Interviewer: The target is the Mlr0480 protein from Hyphomicrobiales: MKPHVRAAVAAIALSHSSGRNVSSVYSYSELKYVNIDASVQGNVVDAYDYNNSCHIDGTLPSLYHYGQNSHIDLQPQSGGQYDGYDYGSNSHFELTVSGNSAELYDYGEGGFFSFST

The starting nanobody, numbered sequentially, is: QVQLVESGGALVQPGGSLRLSCAASGFTSDYRIMSWYRQAPGKEREWVAAITTRRGYTSYEDSVKGRFTISRDDARNTVYLQMNSLKPEDTAVYYCARLDFDPNGLYSYWGQGTQVTVSS

Co-folded model of the target and the binder:
Amino acid sequence: MKPHVRAAVAAIALSHSSGRNVSSVYSYSELKYVNIDASVQGNVVDAYDYNNSCHIDGTLPSLYHYGQNSHIDLQPQSGGQYDGYDYGSNSHFELTVSGNSAELYDYGEGGFFSFST
Amino acid sequence: QVQLVESGGALVQPGGSLRLSCAASGFTSDYRIMSWYRQAPGKEREWVAAITTRRGYTSYEDSVKGRFTISRDDARNTVYLQMNSLKPEDTAVYYCARLDFDPNGLYSYWGQGTQVTVSS
């Protein structure tokens, strides 16, 4: 997955898990704040990546990333767990939200990526 | 000056129907999400339904699924809530909310509310 796509799905999952809007996320792998916001109301998602000037929207688990012109699957599980697939990179990922933190395993890159609000 | 104005609230019998309208004026950009909330006396305001701008994805609170429908008319800058099979527990002030674009983040606008009373 591209770094900004990982940050976008993390922001969406953090918003979904907390029931609150997210204004940005800190990327521990990039050591910076990523300027992506997200709102989740019920299962409806609207997110915006200010760095790439593109939207992400849809109804969980089915999202569309307008920057990649491709779908992203983000399936909520129990206990802050999410299963995902990024059709832009053809990569499976798993995401765990705990409090204000998200940890993503990217099967395409073979590594963990951590975010917080 | 931006404004959201709800209308269509009334007194109705159980099993009746109402359509609420939320008319938007003064906005220079598109909305991201339009939503309906409601607040019953002595209770916290609760989310009811939402619709997105680009593809019109919708979501509903469980207790209203199958009875309420959110829709939009972009030509009139208006969002609707069609409420069918109304119950006494639907009695509340209904608020329209608009999640808008702001270059520096997310911002929500609220209407003044419209009263819905379901009573025999």
């Amino acid at each position: 997955m591209k770094p900004h796509v990982r940050a976008a799905v993390a922001a969406i999952a953090l918003s979904h898990s907390s029931g609150r809007n997210v204004s940005s996320v800190y990327s521990y792998s990039e050591l910076k704040y990523v300027n992506i916001d997200a709102s989740v109301q019920g299962n409806v998602v609207d997110a915006y990546d200010y760095n790439n000037s593109c939207h992400i929207d849809g109804t969980l688990p089915s999202l569309y990333h307008y920057g990649q012109n491709s779908h992203i699957d983000l399936q909520p599980q129990s206990g802050g767990q999410y299963d995902g697939y990024d059709y832009g990179s053809n990569s499976h990922f798993e995401l765990t939200v705990s409090g204000n933190s998200a940890e993503l395993y990217d099967y395409g890159e073979g590594g963990f990526f951590s975010f917080s609000t | 000056q931006v404004q959201l104005v709800e209308s269509g609230g009334a007194l109705v019998q159980p099993g009746g129907s109402l359509r609420l309208s939320c008319a938007a004026s003064g906005f220079t950009s598109d909305y991201r999400i339009m939503s309906w909330y409601r607040q019953a006396p002595g209770k916290e305001r609760e989310w009811v339904a939402a619709i997105t701008t680009r593809r019109g994805y919708t979501s509903y609170e469980d207790s209203v699924k199958g009875r309420f429908t959110i829709s939009r008319d972009d030509a009139r800058n208006t969002v609707y809530l069609q409420m069918n099979s109304l119950k006494p527990e639907d009695t509340a002030v209904y608020y329209c909310a608009r999640l808008d674009f702001d270059p520096n983040g997310l911002y929500s606008y609220w209407g003044q509310g419209t009263q819905v009373t379901v009573s025999s």

Everything said here about structures and binding comes from computed predictions, not measurements.

What does R32A/N104S do to the nanobody?

Designer: R32, in CDR1, forms salt bridges with target D37 and D46, while N104, in CDR3, has no steady contact. The mutant scores far above the start and becomes the parent. A32 only grazes target D46, and S104 target Y50. Elsewhere, binder Y31 gains contact with target H55 and Y66, while a few CDR2 contacts go. Removing the long arginine may let the loops settle differently, but neither change can take the credit alone.

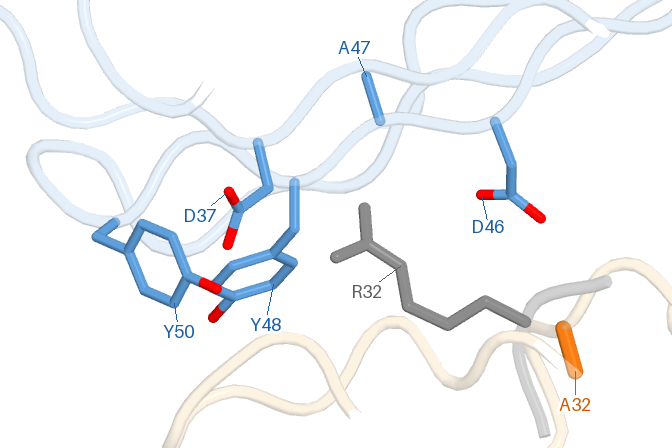
R32A beside target D37, D46 and Y48, with the old side chain gray, the new one orange and target residues blue. Here and below, any dashes link polar atoms that lie close in one sampled model; only those that persist from model to model count as bonds in the text.

Interviewer: What about F101L/P103A in CDR3?

Designer: In this parent, F101 lies against target D37, S39, D46 and A47, and P103 against target Y48. The pair is predicted to weaken binding greatly. Both replacements still reach the target, but binder L106 loses its backbone hydrogen bond to target Y50, and binder T52 leaves target V44. Losing the aromatic ring, the rigid proline or both may loosen the fit.

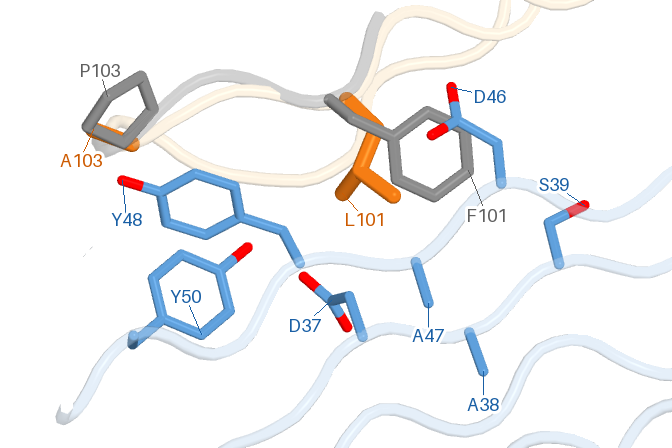
F101L/P103A with target D37, S39, D46, A47 and Y48.

Interviewer: And S35Y?

Designer: S35, in CDR1, hydrogen-bonds to target Q41. By the model, the mutant is far less likely to bind, and no reliable complex emerges. Binder I33 and W47 also surround that glutamine, so there is probably no room for a tyrosine ring.

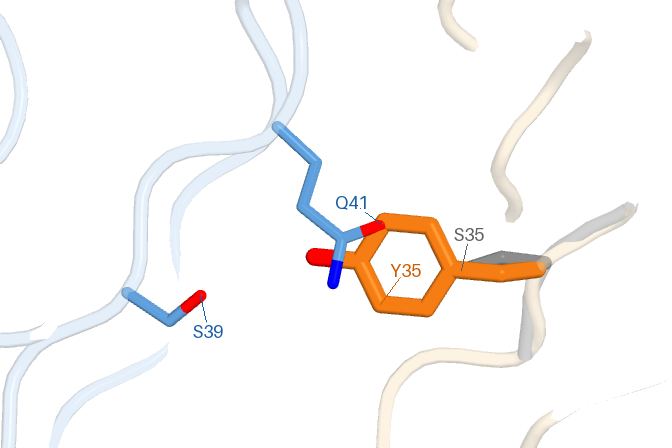
S35Y laid onto the parent's pose, near target S39 and Q41.

Interviewer: How does Y31S/G105F fare?

Designer: Y31 rests against target H55 and Y66, and G105 brushes target D37 and Y50. This mutant scores far below the parent and cannot be placed with confidence. Serine gives up an aromatic surface, while phenylalanine may crowd CDR3; either could be responsible.

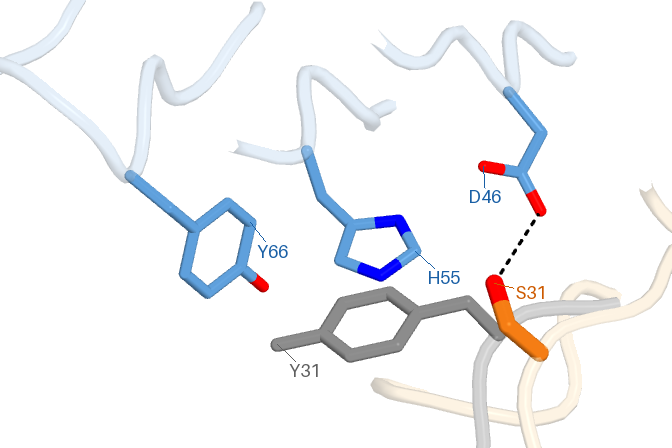
Y31S with target D46, H55 and Y66.

Interviewer: What happens with L99T?

Designer: L99, in CDR3, only skims target N21, S39 and Q41. Threonine is predicted to weaken binding sharply, leaving the binding mode uncertain. Such light contacts don't explain the result, though leucine may support the loop's shape.

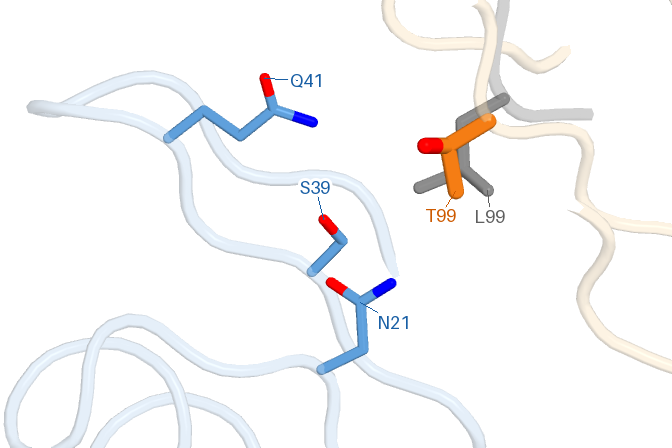
L99T near target N21, S39 and Q41.

Interviewer: And P103Q?

Designer: P103 sits against target Y48. The mutant scores far below the parent, with no dependable placement. Proline both restrains the backbone and offers a compact face to an aromatic ring, and flexible, polar glutamine probably does neither well.

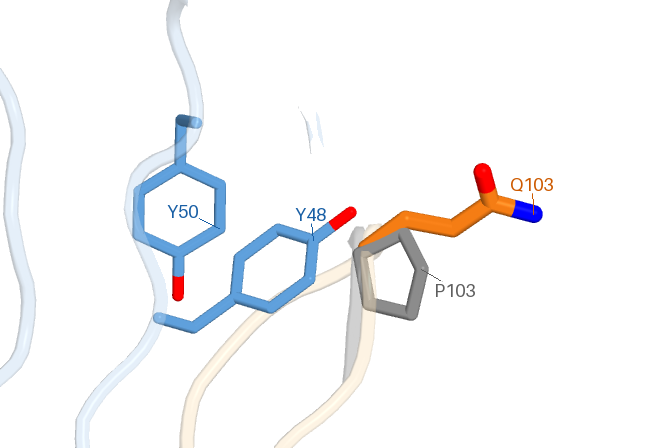
P103Q beside target Y48 and Y50.

Interviewer: What does F101S do?

Designer: F101 covers target strand residues D37, S39, D46 and A47. With serine, the model finds binding far less likely and settles on no clear arrangement. A small hydroxyl side chain presumably cannot replace the broad, flat contact of the ring.

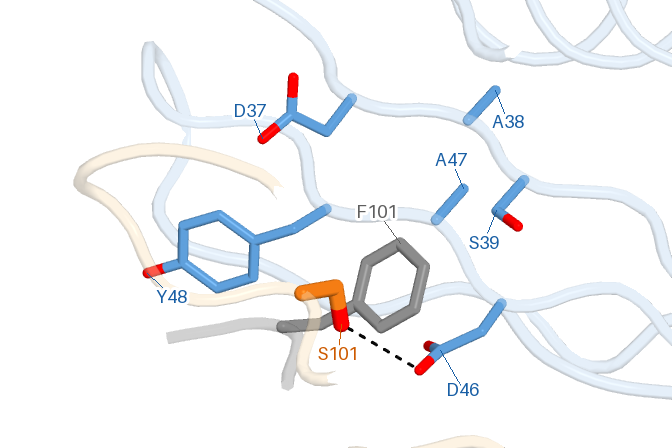
F101S with target D37, S39, D46 and A47.

Interviewer: How about Y31K/P103Q?

Designer: Y31 meets target H55 and Y66, and P103 meets target Y48. Together the changes score far below the parent and give no trustworthy complex. P103Q does that by itself, so this says little about lysine at 31.

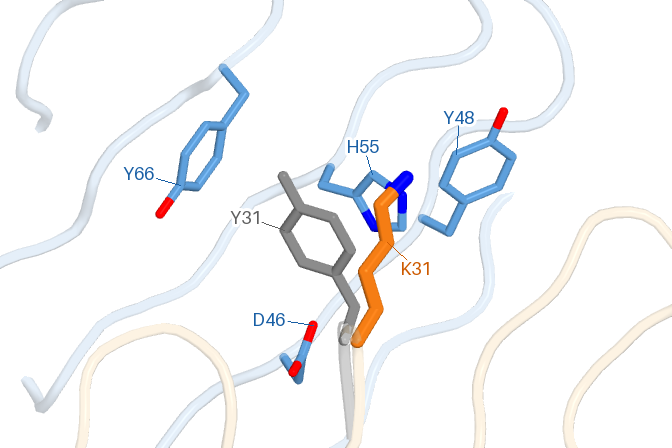
Y31K laid onto the parent's pose, with target D46, Y48, H55 and Y66.

Interviewer: And L106W?

Designer: L106 leans on target D37, and its backbone hydrogen-bonds to target Y50. Tryptophan is predicted to weaken binding greatly, and the nanobody's position becomes uncertain. The indole may be too bulky to let CDR3 lie close to the target.

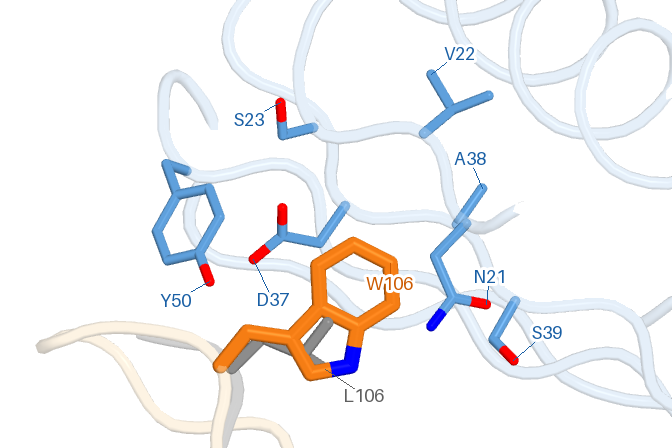
L106W near target N21, D37, S39 and Y50.

Interviewer: What about Y57F, in CDR2?

Designer: Binder Y57 lies along target D57, G58 and T59. The mutant scores above the parent and replaces it. F57 keeps the G58 and T59 contacts, while binder R55 gains a hydrogen bond to the backbone of target D57 and binder A50 regains contact with target Q41. Glycine leaves the strand exposed for a flat ring, and dropping the hydroxyl may let CDR2 seat more comfortably.

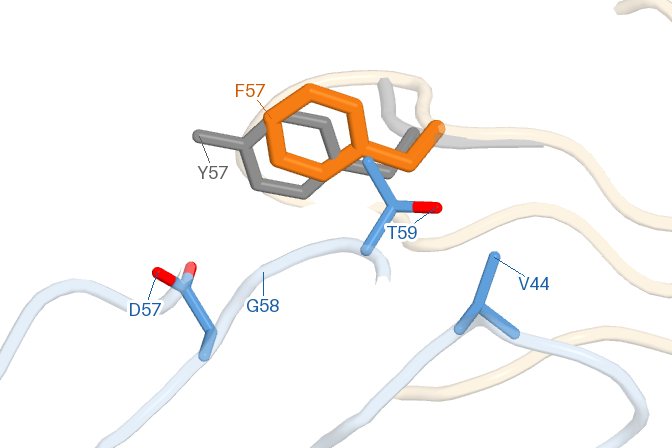
Y57F with target V44, D57, G58 and T59.

Interviewer: How does S104N/L106I compare?

Designer: S104 grazes target Y50, while L106 touches target D37 and makes the backbone bond to Y50. The pair scores below the new parent. N104 has no stable contact, and I106 keeps D37 but loses the hydrogen bond. Isoleucine branches next to the backbone and may shift it, though the restored asparagine could also contribute.

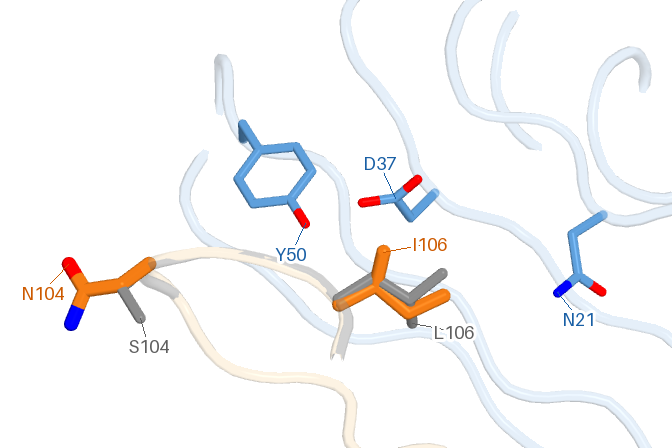
S104N/L106I beside target N21, D37 and Y50.

Interviewer: And I33S?

Designer: I33, in CDR1, spans target Q41 and D46. Serine makes binding far less likely, by the model, with no convincing docked structure. It is probably too short and polar to fill the space against those side chains.

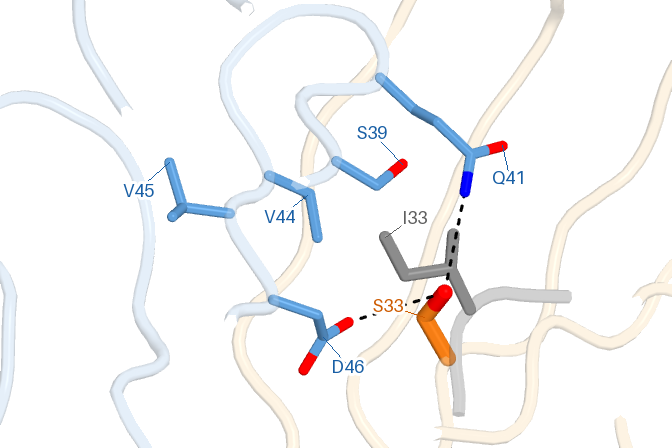
I33S with target S39, Q41, V44 and D46.

Interviewer: What happens with P103D?

Designer: P103 still rests on target Y48. Aspartate scores far below the parent. It only brushes target Y48 and Y50, and other contacts go too: binder Y31 with target Y66, binder F101 with target S39, and binder R55 with the backbone of target D57. As with glutamine, this suggests proline helps set the wider fit. A negative charge may also suit this acidic face poorly.

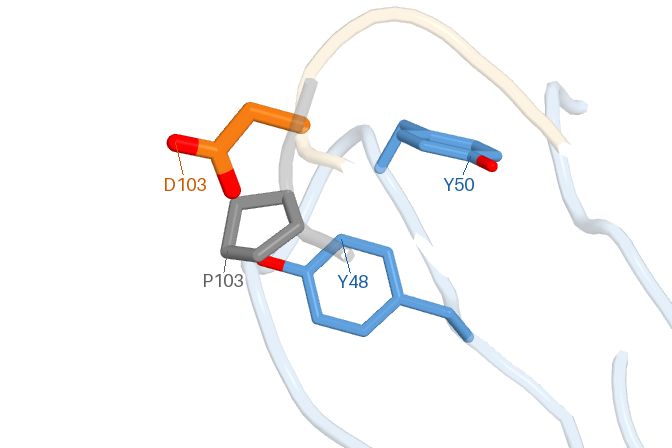
P103D beside target Y48 and Y50.

Interviewer: What does R55N do?

Designer: R55, in CDR2, holds target D57 through a salt bridge and a hydrogen bond to its backbone. The change is predicted to weaken binding. N55 still hydrogen-bonds to that aspartate, so arginine's charge and reach probably make the difference.

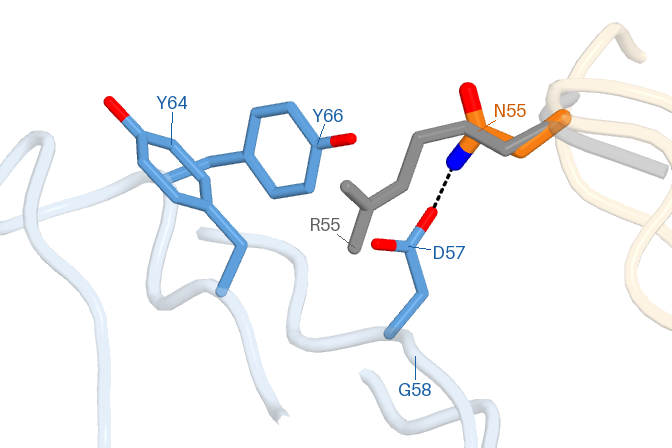
R55N with target D57, G58, Y64 and Y66.

Interviewer: How about I33L/F101Y?

Designer: I33 contacts target Q41 and D46, and F101 the adjoining patch of target D37, S39, D46 and A47. The mutant scores far below the parent, and its orientation is unresolved. Moving a branch and adding a hydroxyl are modest changes, which suggests a tight fit at one or both sites.

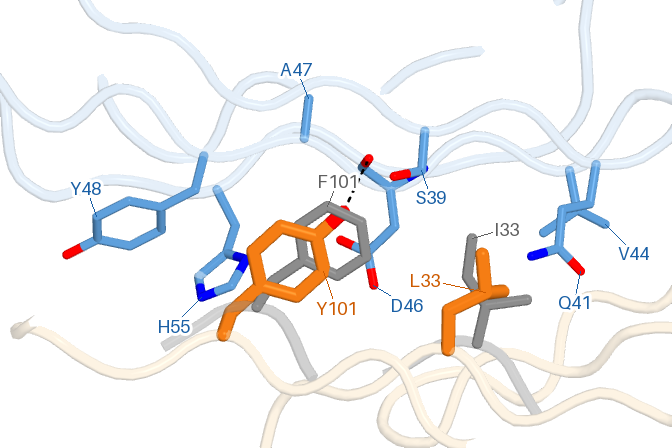
I33L/F101Y near target S39, Q41, D46, A47 and Y48.

Interviewer: And I33R/R55G?

Designer: I33 sits against target Q41 and D46, while R55 pairs with target D57. By the model, this mutant is much less likely to bind. R33 hydrogen-bonds to target S39 and Q41, and binder Y37, T52 and T53 gain contacts. However, G55 has no steady partner, binder W47 loses its bond to target Q41, and binder Y31 and R54 lose interactions with target Y66. The new polar contacts apparently fail to repay those losses, though the two changes cannot be separated.

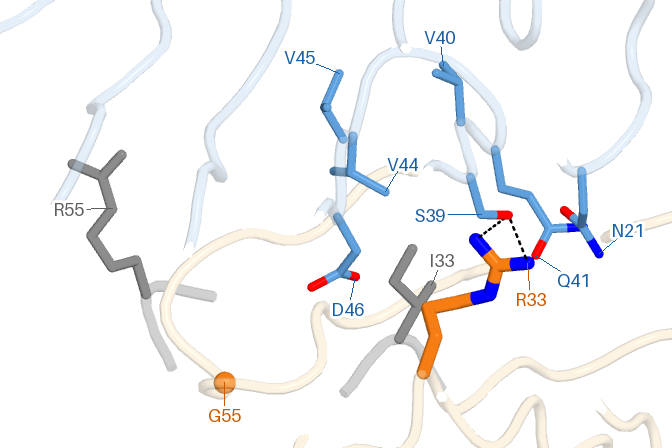
I33R/R55G with target S39, Q41, V44 and D46.

Interviewer: What about L99V?

Designer: L99 lightly touches target N21, S39 and Q41. Valine is predicted to weaken binding greatly. It skims only Q41, and binder I33 gains contact with target S39, which hardly explains the drop. Valine and threonine are both shorter than leucine and branch nearer the backbone, so shape may matter more here than polarity.

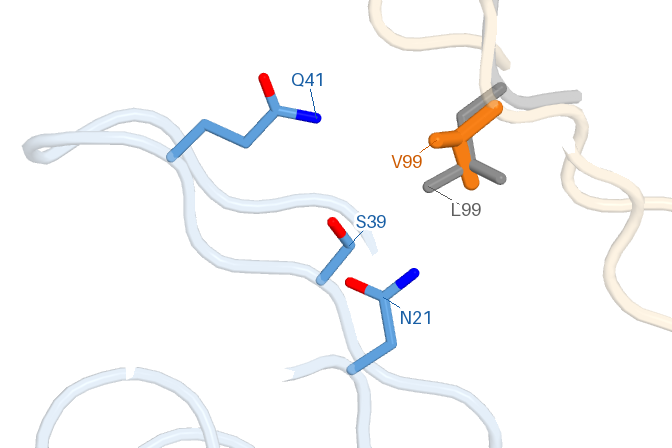
L99V near target N21, S39 and Q41.

Interviewer: Which design ranks highest overall?

Designer: R32A/Y57F/N104S, which scores far above the start and has a confidently predicted interface: QVQLVESGGALVQPGGSLRLSCAASGFTSDYAIMSWYRQAPGKEREWVAAITTRRGFTSYEDSVKGRFTISRDDARNTVYLQMNSLKPEDTAVYYCARLDFDPSGLYSYWGQGTQVTVSS

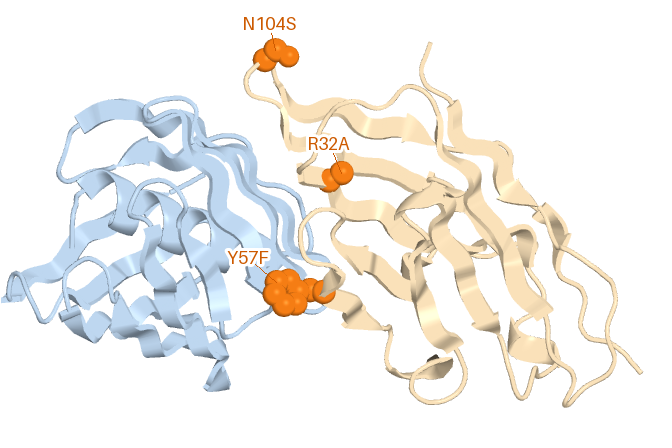
The whole complex, with the target pale blue, the binder pale orange and the side chains changed by R32A/Y57F/N104S as orange spheres.

Interviewer: What does this target want from a binder?

Designer: The predictions favor closely fitted rings and nonpolar side chains across its strands: binder F101 over target D37, S39, D46 and A47, binder I33 between target Q41 and D46, and binder F57 on target G58 and T59. In CDR3 they favor proline at 103 against target Y48, leucine at 99, and leucine at 106 with its backbone bonded to target Y50. Binder Y31 against target H55 and Y66 belongs to the favored arrangement, as do binder A32 and S104, though the evidence for these comes only from paired changes.

The favored polar contacts are specific: a small serine at binder 35 and framework W47 bond to target Q41, and binder R55 supplies a positive charge for target D57. The predictions argue against bulky rings at binder 35 and 106, smaller side chains at 33, 99 and 101, and replacing P103. Nor do they reward every charge pair, since the best design does without the salt bridges from binder R32.